A nanobody against the sporulation protein YqfC

The site on YqfC, a sporulation protein from a Clostridiales bacterium, posed a mixed chemical problem. Its strands and an adjoining loop presented isoleucine, leucine and tyrosine side chains among charged residues and exposed backbone, so a binder had to cover greasy surface without leaving polar groups unpaired. Every structure and binding effect described here was predicted by computation, not measured.

The target, possibly one domain of the protein: MNKKNDLKKDISDAFEIPKEIVLDMPFISLRGNNEAVVENYKGIIEYSSEKIRINTTIGILKFTGSKLAIKCIDLNNIIIIGCISQMEFL

The starting nanobody: QVQLQESGGGLVQPGGSLRLSCAASGLTSSTNLTSWYRQAPGKERELVATTISGADYTQYADSVKGRFTISRDNAKNTVSLQMNSLKPEDTAVYYCNLQGATDGESGNYWGQGTQVTVSS

Co-folded model of the target and the binder:
């Protein structure tokens, strides 16, 4: 993958996180403060319109806000919508 | 200990109906997320429907919208899937999945599955 042409890219390839760890890590994408996509989640711990807590391999991911809801969910992905005011790992 | 018991599968003709049930025991959380997934031979397991206790939330796969209805009986801790207008492509093993079932613990619990076969 030719994203950049600097020394950090070459060193990054030599020190890349093991594939097994990368495949287990959550990938979080935000669209503004209204939508979050969480890939590779491990389970929902808490669901409410003000707080959603999600288990991941690197800790509990907590969304705080208002009118929070799950737009869709499947085996590996969850999409949260609403007004997100905080996102933190606990 | 959380345990899931699925029931209601069987053989049915195209256009027919079945009602699947998933009874849960050992719950300590007031809020849980229950889903039905299905897997046909040689295919990936796919979401069919989801509901959340304590919230007015349902989700359906596009392929089943208007034909399947997920519902919950909180008194019995049972989630049901009413399947109408069944098609041969609905043939699969249907699995119940439960999340958020215990206070402060992230459990992801699966039933053993129940076979649904739609054929003439």
């Amino acid at each position: 993958m030719n994203k950049k042409n600097d020394l950090k890219k070459d060193i990054s390839d030599a020190f890349e996180i093991p594939k097994e760890i990368v495949l287990d890590m959550p990938f979080i994408s935000l669209r503004g403060n209204n939508e979050a996509v969480v890939e590779n989640y491990k389970g929902i711990i808490e669901y409410s319109s003000e707080k959603i807590r999600i288990n991941t391999t690197i800790g509990i991911l907590k969304f705080t806000g208002s009118k929070l809801a799950i737009k869709c969910i499947d085996l590996n992905n969850i999409i949260i919508i609403g007004c997100i005011s905080q996102m933190e790992f606990l | 200990q959380v345990q899931l018991q699925e029931s209601g599968g069987g053989l049915v003709q195209p256009g027919g109906s079945l009602r699947l049930s998933c009874a849960a025991s050992g719950l300590t959380s007031s809020t849980n997320l229950t889903s039905w997934y299905r897997q046909a031979p040689g295919k990936e397991r796919e979401l069919v429907a989801t509901t959340i206790s304590g919230a007015d939330y349902t989700q359906y796969a596009d392929s089943v919208k208007g034909r399947f209805t997920i519902s919950r009986d909180n008194a019995k801790n049972t989630v049901s899937l009413q399947m109408n207008s069944l098609k041969p492509e609905d043939t699969a093993v249907y699995y119940c999945n439960l999340q958020g079932a215990t206070d402060g613990e992230s459990g992801n619990y699966w039933g053993q599955g129940t076979q649904v076969t739609v054929s003439s």

Numbering is sequential along each chain and follows no antibody scheme. Initially, the binder's CDR1 and CDR2 lay against target Tyr47 and the Ile70 to Ile73 strand, CDR3 met target Tyr41 and Ile44, and framework residues covered target Asp74 and Leu75. Each mutant was made from the running best and compared with it.

Mutant 1. Isoleucine in place of Gly100 in CDR3 was predicted to stabilize the complex and was carried forward. Glycine's backbone hydrogen bond with target Ile44 disappeared, and isoleucine found no steady partner. The benefit was probably indirect: despite losses elsewhere, binder Thr31 gained a hydrogen bond to the backbone of target Ile45, and binder Ala101 settled against target Gly43.

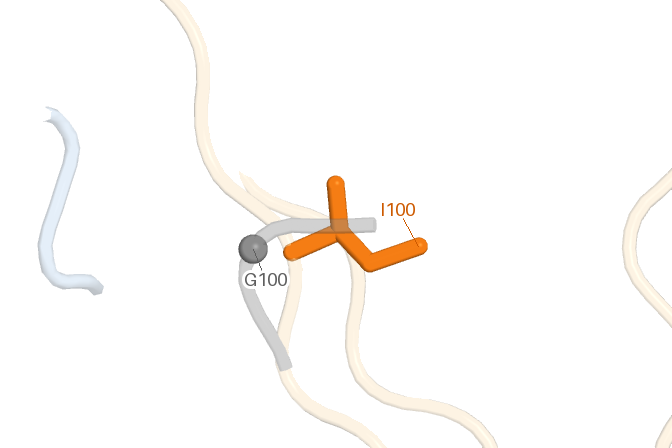
Isoleucine in place of Gly100, overlaid with no target residue near enough to draw; close-ups show old side chains gray, new ones orange and target residues blue. Throughout, dashed lines are the polar contacts of just the one model drawn; some don't hold up in repeat predictions, and the text doesn't count them.

Mutant 2. Lysine in place of Gln59 in CDR2 was predicted to destabilize the complex greatly. Glutamine had rested on target Cys72 and hydrogen-bonded to the backbone of Ile73. The mutant could not be placed reliably, perhaps because lysine cannot reproduce an amide's bonding.

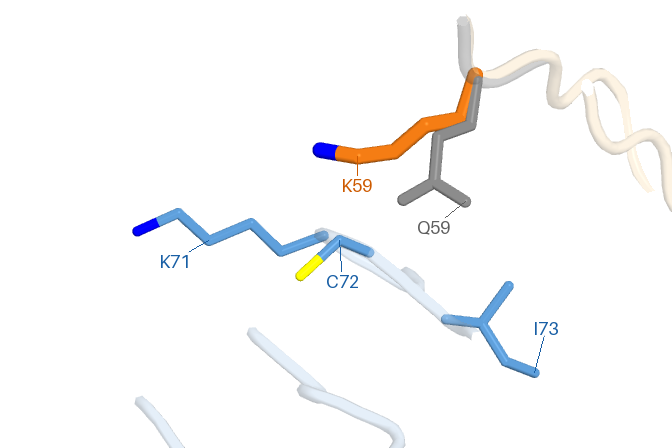
Lysine in place of Gln59, on the earlier pose, with target Lys71, Cys72 and Ile73.

Mutant 3. Asparagine in place of Thr31, isoleucine in place of Leu33, leucine in place of Ala55 and threonine in place of Asp103 were together predicted to destabilize the complex severely. Spanning all three CDRs, the original residues had met target Ile45, Ile73, Tyr47 and Arg53, respectively. No dependable arrangement emerged, and no single substitution could be blamed.

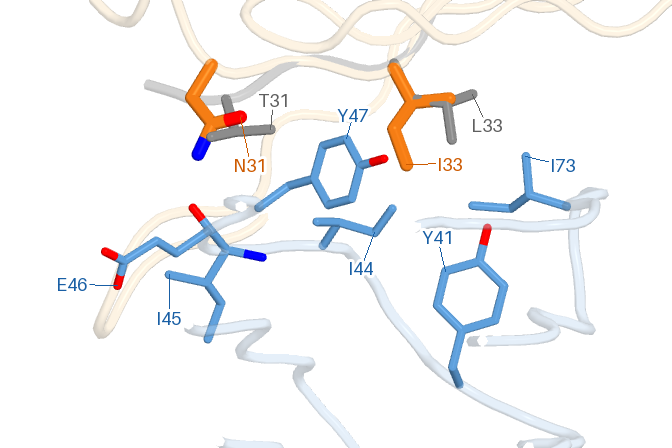
Isoleucine in place of Leu33 and asparagine in place of Thr31, on the earlier pose, with target Ile45 and Ile73.

Mutant 4. With arginine in place of Ser106 in CDR3, the prediction was a large destabilization. Serine had nestled against target Lys42, hydrogen-bonding to its backbone and to Asn55. Arginine left the binding geometry uncertain and may have been too bulky.

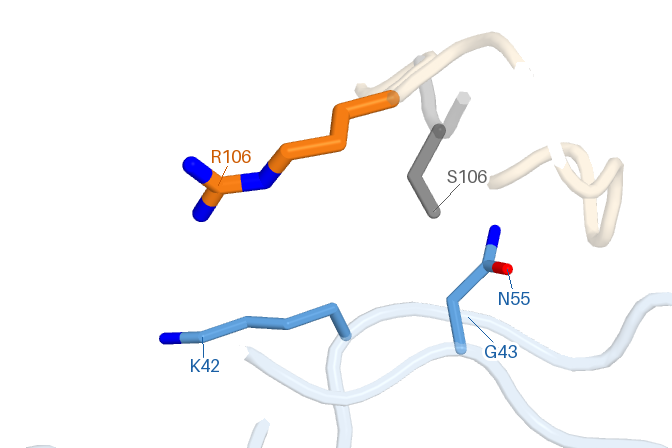
Arginine in place of Ser106, on the earlier pose, with target Lys42, Gly43 and Asn55.

Mutant 5. Tyrosine in place of Ile52 in CDR2, with aspartate in place of both Asn97 and Gln99 and alanine in place of Gly104 in CDR3, was predicted to destabilize the complex sharply. The first two positions had only grazed the target, whereas Gln99 had hydrogen-bonded to target Tyr41 and the Gly104 backbone to target Asn55. No trustworthy structure resulted, and the cause remained open.

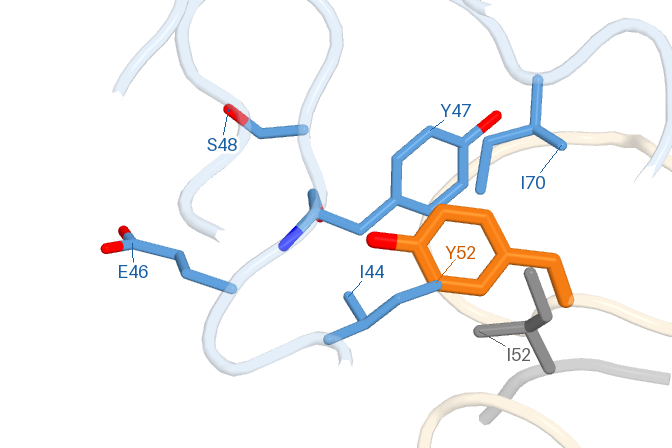
Tyrosine in place of Ile52, on the earlier pose, with target Ile44, Tyr47 and Ile70.

Mutant 6. Valine in place of Leu33, asparagine in place of Ala101, arginine in place of Asp103 and valine in place of Glu105 were predicted to destabilize the complex greatly. The old residues had touched target Ile73, Gly43 to Ile45, Arg53 and Asn55, respectively; the new contacts were unresolved. Repulsion from target Arg53 was one possible contributor.

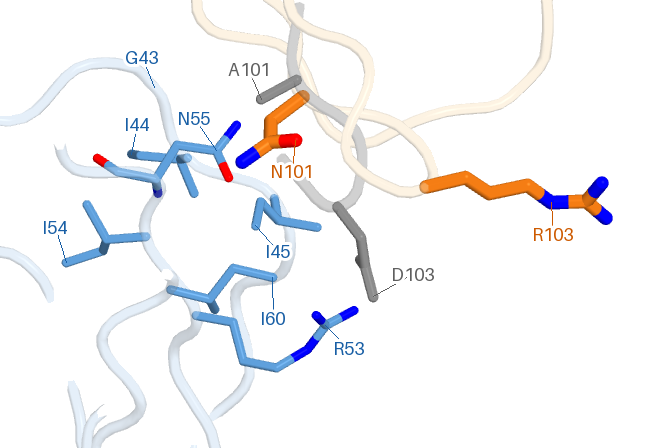
Asparagine in place of Ala101 and arginine in place of Asp103, on the earlier pose, with target Ile45 and Arg53.

Mutant 7. Serine in place of Gly104 in CDR3 was predicted to leave stability about unchanged and was not kept. Glycine's backbone hydrogen bond to target Asn55 vanished, as did binder Ser106's hydrogen bonds. New packing of binder Thr31 against target Ile45 may have compensated.

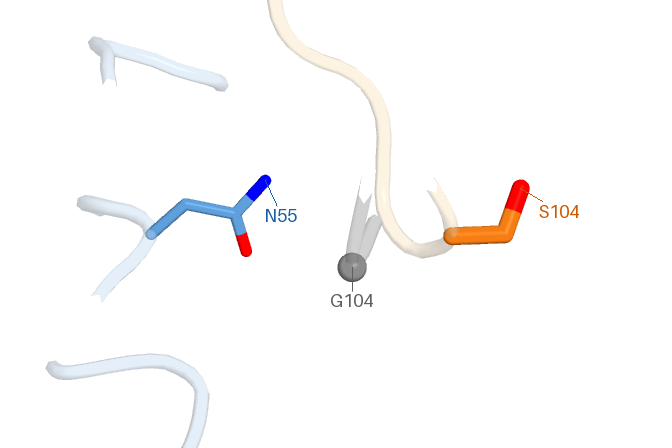
Serine in place of Gly104, with target Asn55.

Mutant 8. Serine in place of Thr31, lysine in place of Tyr57, leucine in place of Asn97 and lysine in place of Glu105 brought a large predicted destabilization. Tyr57 had covered target Ile70 and Ile73, while Thr31 and Glu105 had hydrogen-bonded to target Ile45 and Asn55. The mutant's placement was unclear; a charge beside those isoleucines may have contributed.

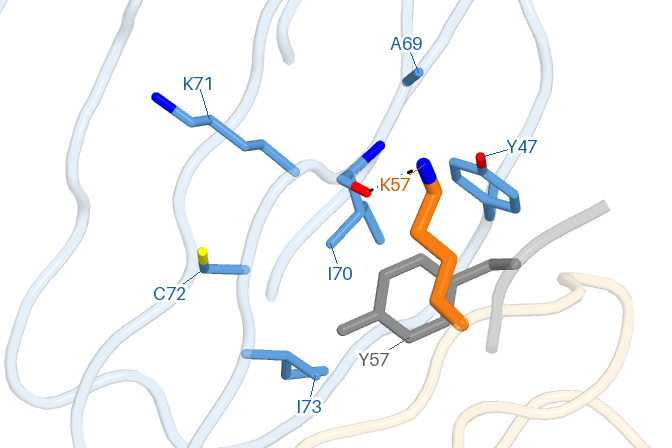
Lysine in place of Tyr57, with target Tyr47, Ile70 and Ile73.

Mutant 9. Valine in place of Ser106 was predicted to destabilize the complex severely, and gave no credible binding mode. Both valine and arginine lack serine's small hydroxyl, suggesting that its hydrogen bonds to target Lys42 and Asn55 mattered.

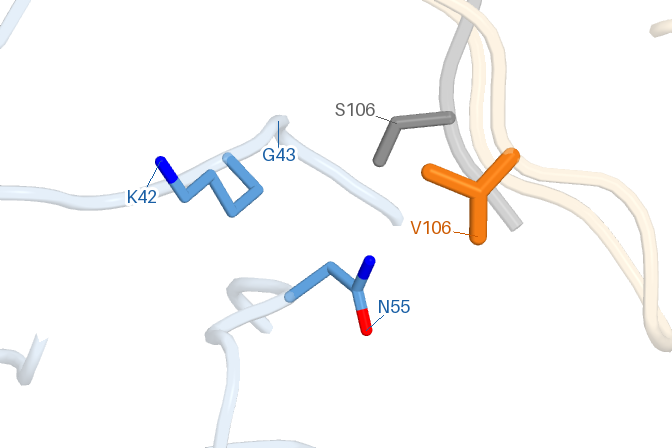
Valine in place of Ser106, with target Lys42, Gly43 and Asn55.

Mutant 10. For phenylalanine in place of Asp103 in CDR3, strong destabilization was predicted. Aspartate had formed a salt bridge with target Arg53 and leaned on Ile60. The mutant's contacts could not be established, but an uncharged ring apparently could not replace that ion pair.

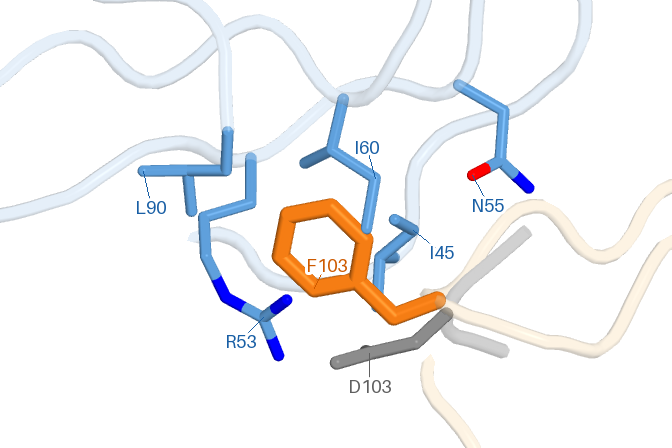
Phenylalanine in place of Asp103, on the earlier pose, with target Arg53 and Ile60.

Mutant 11. Methionine in place of Tyr57 in CDR2 was predicted to destabilize the complex greatly, leaving the binder's position in doubt. Hydrophobicity alone seemed insufficient: target Ile70 and Ile73 may have suited a broad, rigid ring better than a flexible chain.

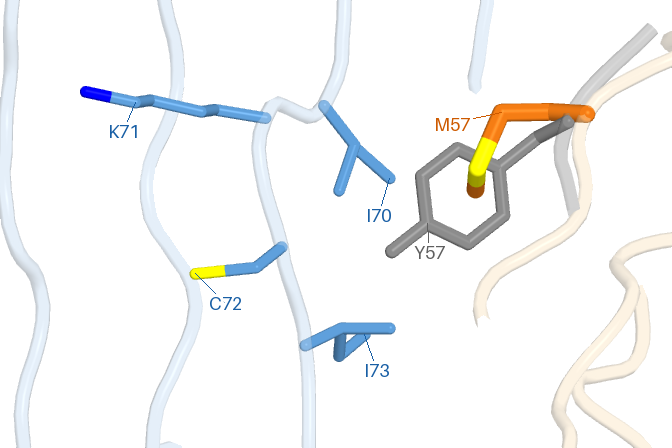
Methionine in place of Tyr57, on the earlier pose, with target Ile70 and Ile73.

Mutant 12. Serine in place of Ala101 in CDR3 was predicted to stabilize the complex, giving a new running best. Alanine had lain along target Gly43 to Ile45. Serine kept the Ile45 contact and hydrogen-bonded to the Ile44 backbone, plausibly satisfying a polar group with little added bulk. Binder Leu33 also reached target Ile44.

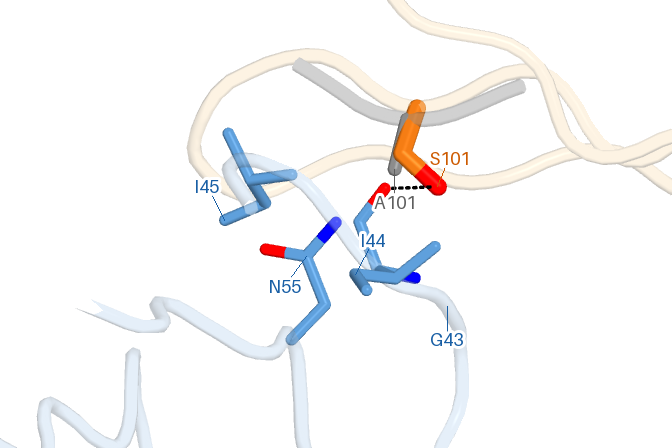
Serine in place of Ala101, with target Gly43, Ile44 and Ile45.

Mutant 13. Isoleucine in place of Leu33 in CDR1 was predicted to destabilize the complex. Both isomers touched target Ile44 and Ile73, so local contacts did not explain this. Binder Gln99 lost its hydrogen bond to the target Ile44 backbone, a possible indirect cost.

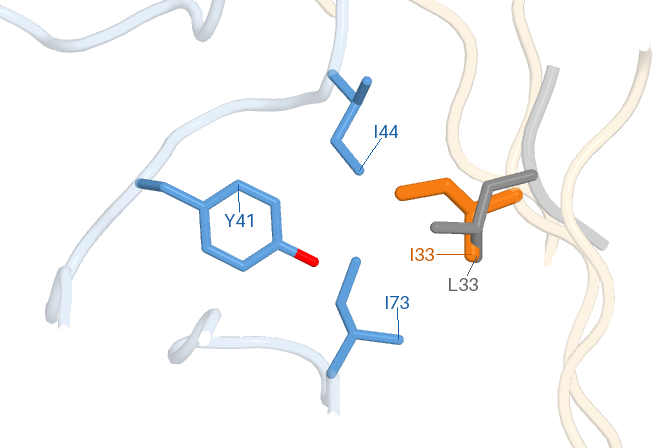
Isoleucine in place of Leu33, with target Tyr41, Ile44 and Ile73.

Mutant 14. Valine in place of Leu33, threonine in place of Ser101, alanine in place of Thr102 and aspartate in place of Gly104 were predicted to destabilize the complex sharply. Position 102 lost its backbone hydrogen bond to target Asn55, while the others kept their partners. Binder Asp103 also lost its salt bridge and Gln99 its bond to target Ile44, suggesting a disturbed CDR3.

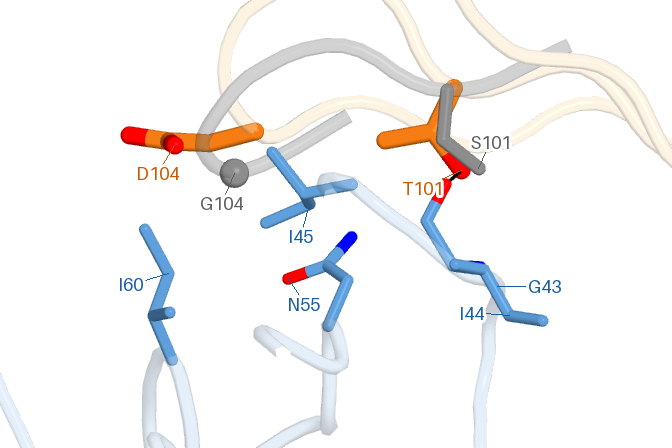
Threonine in place of Ser101 and aspartate in place of Gly104, with target Ile44, Ile45 and Asn55.

Mutant 15. Isoleucine in place of both Thr31 and Leu33, lysine in place of Gln99 and glycine in place of Ile100 were predicted to stabilize the complex, and all were kept. Ile31 traded a hydrogen bond for broader packing along target Ile44 to Glu46, and Ile33 added target Tyr41. Lys99 hydrogen-bonded to the backbone of target Leu75 instead of Tyr41 and Ile44. The restored Gly100 made no lasting contact, and binder Ser101 lost its hydrogen bond. Wider hydrophobic coverage may have helped, but no substitution could be credited individually.

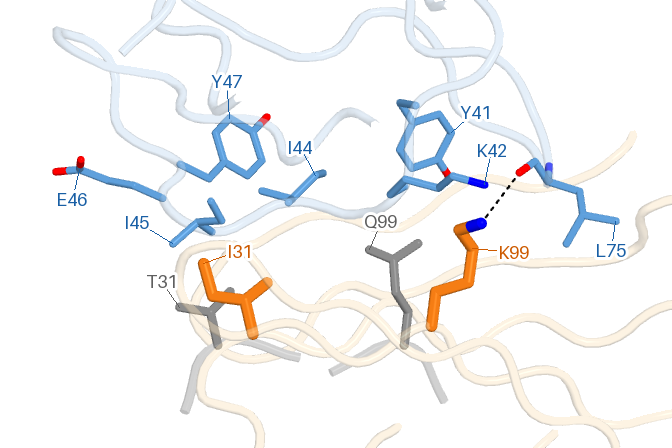
Lysine in place of Gln99 and isoleucine in place of Thr31, with target Tyr41, Ile44, Ile45 and Leu75.

Mutant 16. Serine in place of Gly104, on this running best, was predicted to destabilize the complex. The backbone bond to target Asn55 disappeared again, as did binder Ser106's bond to target Lys42, and binder Asp103 left target Ile60. Gains at binder Tyr37 and Lys99 apparently fell short of compensating.

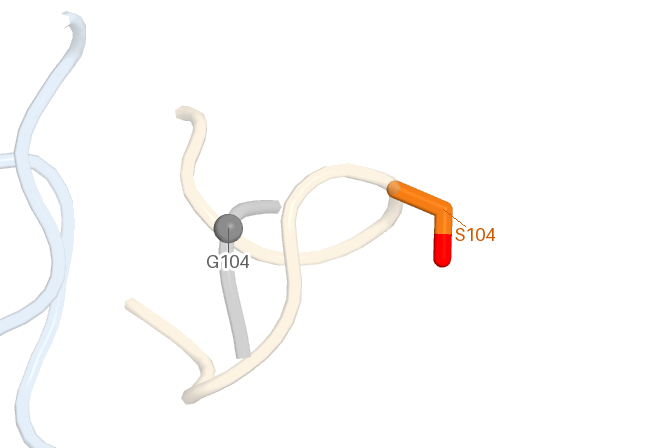
Serine in place of Gly104, with the old binder overlaid and no target residue near enough to draw.

Mutant 17. With isoleucine in place of Ser101, destabilization was predicted. Serine had sat against target Gly43, whereas isoleucine merely brushed Ile45. Binder Thr102 lost its bond to target Asn55, and binder Asp103 parted from target Arg53 and Ile60, as though the added bulk had displaced the loop.

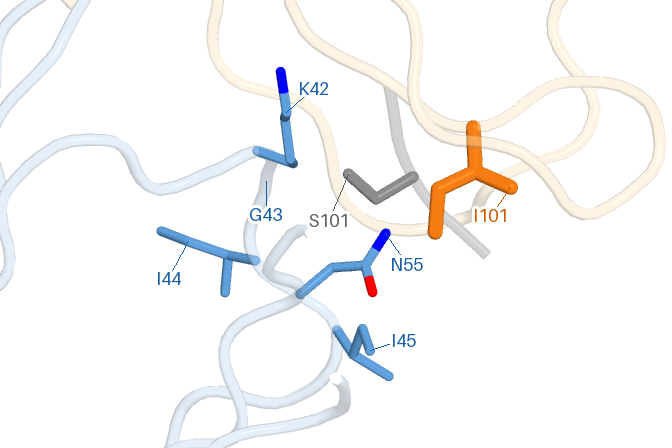
Isoleucine in place of Ser101, with target Gly43, Ile45 and Asn55.

The best design overall was mutant 15, which differed from the start by Ile31, Ile33, Lys99 and Ser101. Its complex was predicted to be far more stable than the starting one, with moderate confidence in the modelled interface.

Its sequence: QVQLQESGGGLVQPGGSLRLSCAASGLTSSINITSWYRQAPGKERELVATTISGADYTQYADSVKGRFTISRDNAKNTVSLQMNSLKPEDTAVYYCNLKGSTDGESGNYWGQGTQVTVSS

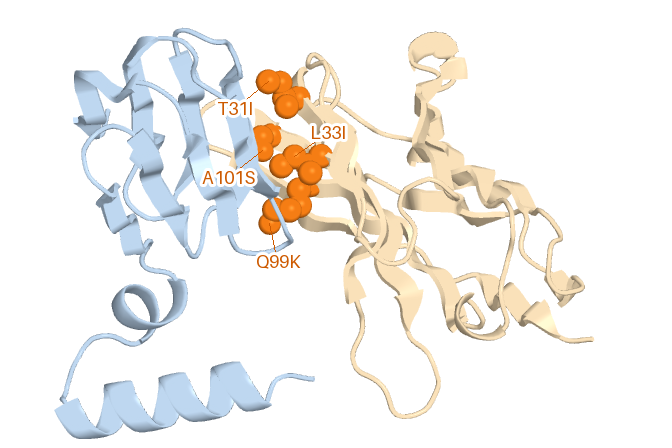
The final complex, with the target pale blue, the binder pale orange and side chains that differ from the start as orange spheres.

The predictions favored hydrophobic cover for the target's isoleucines, bordered by specific polar contacts. Single substitutions supported keeping the binder's aromatic Tyr57 over target Ile70 and Ile73, its Gln59 amide at the Ile73 backbone, its acidic Asp103 opposite target Arg53, and its small Ser101 and Ser106 along target Lys42 to Ile45. In the final model, the CDR3 backbone also bonded to target Asn55, and framework Tyr37 and Trp110 held target Leu75. Binder Ile31, Ile33 and Lys99 were favored only as a set with Gly100; Ile33 alone was unfavorable. The predictions argued against bulk at binder positions 101 and 106, losing the charge at 103, methionine at 57 and lysine at 59, while serine at 104 was neutral at best.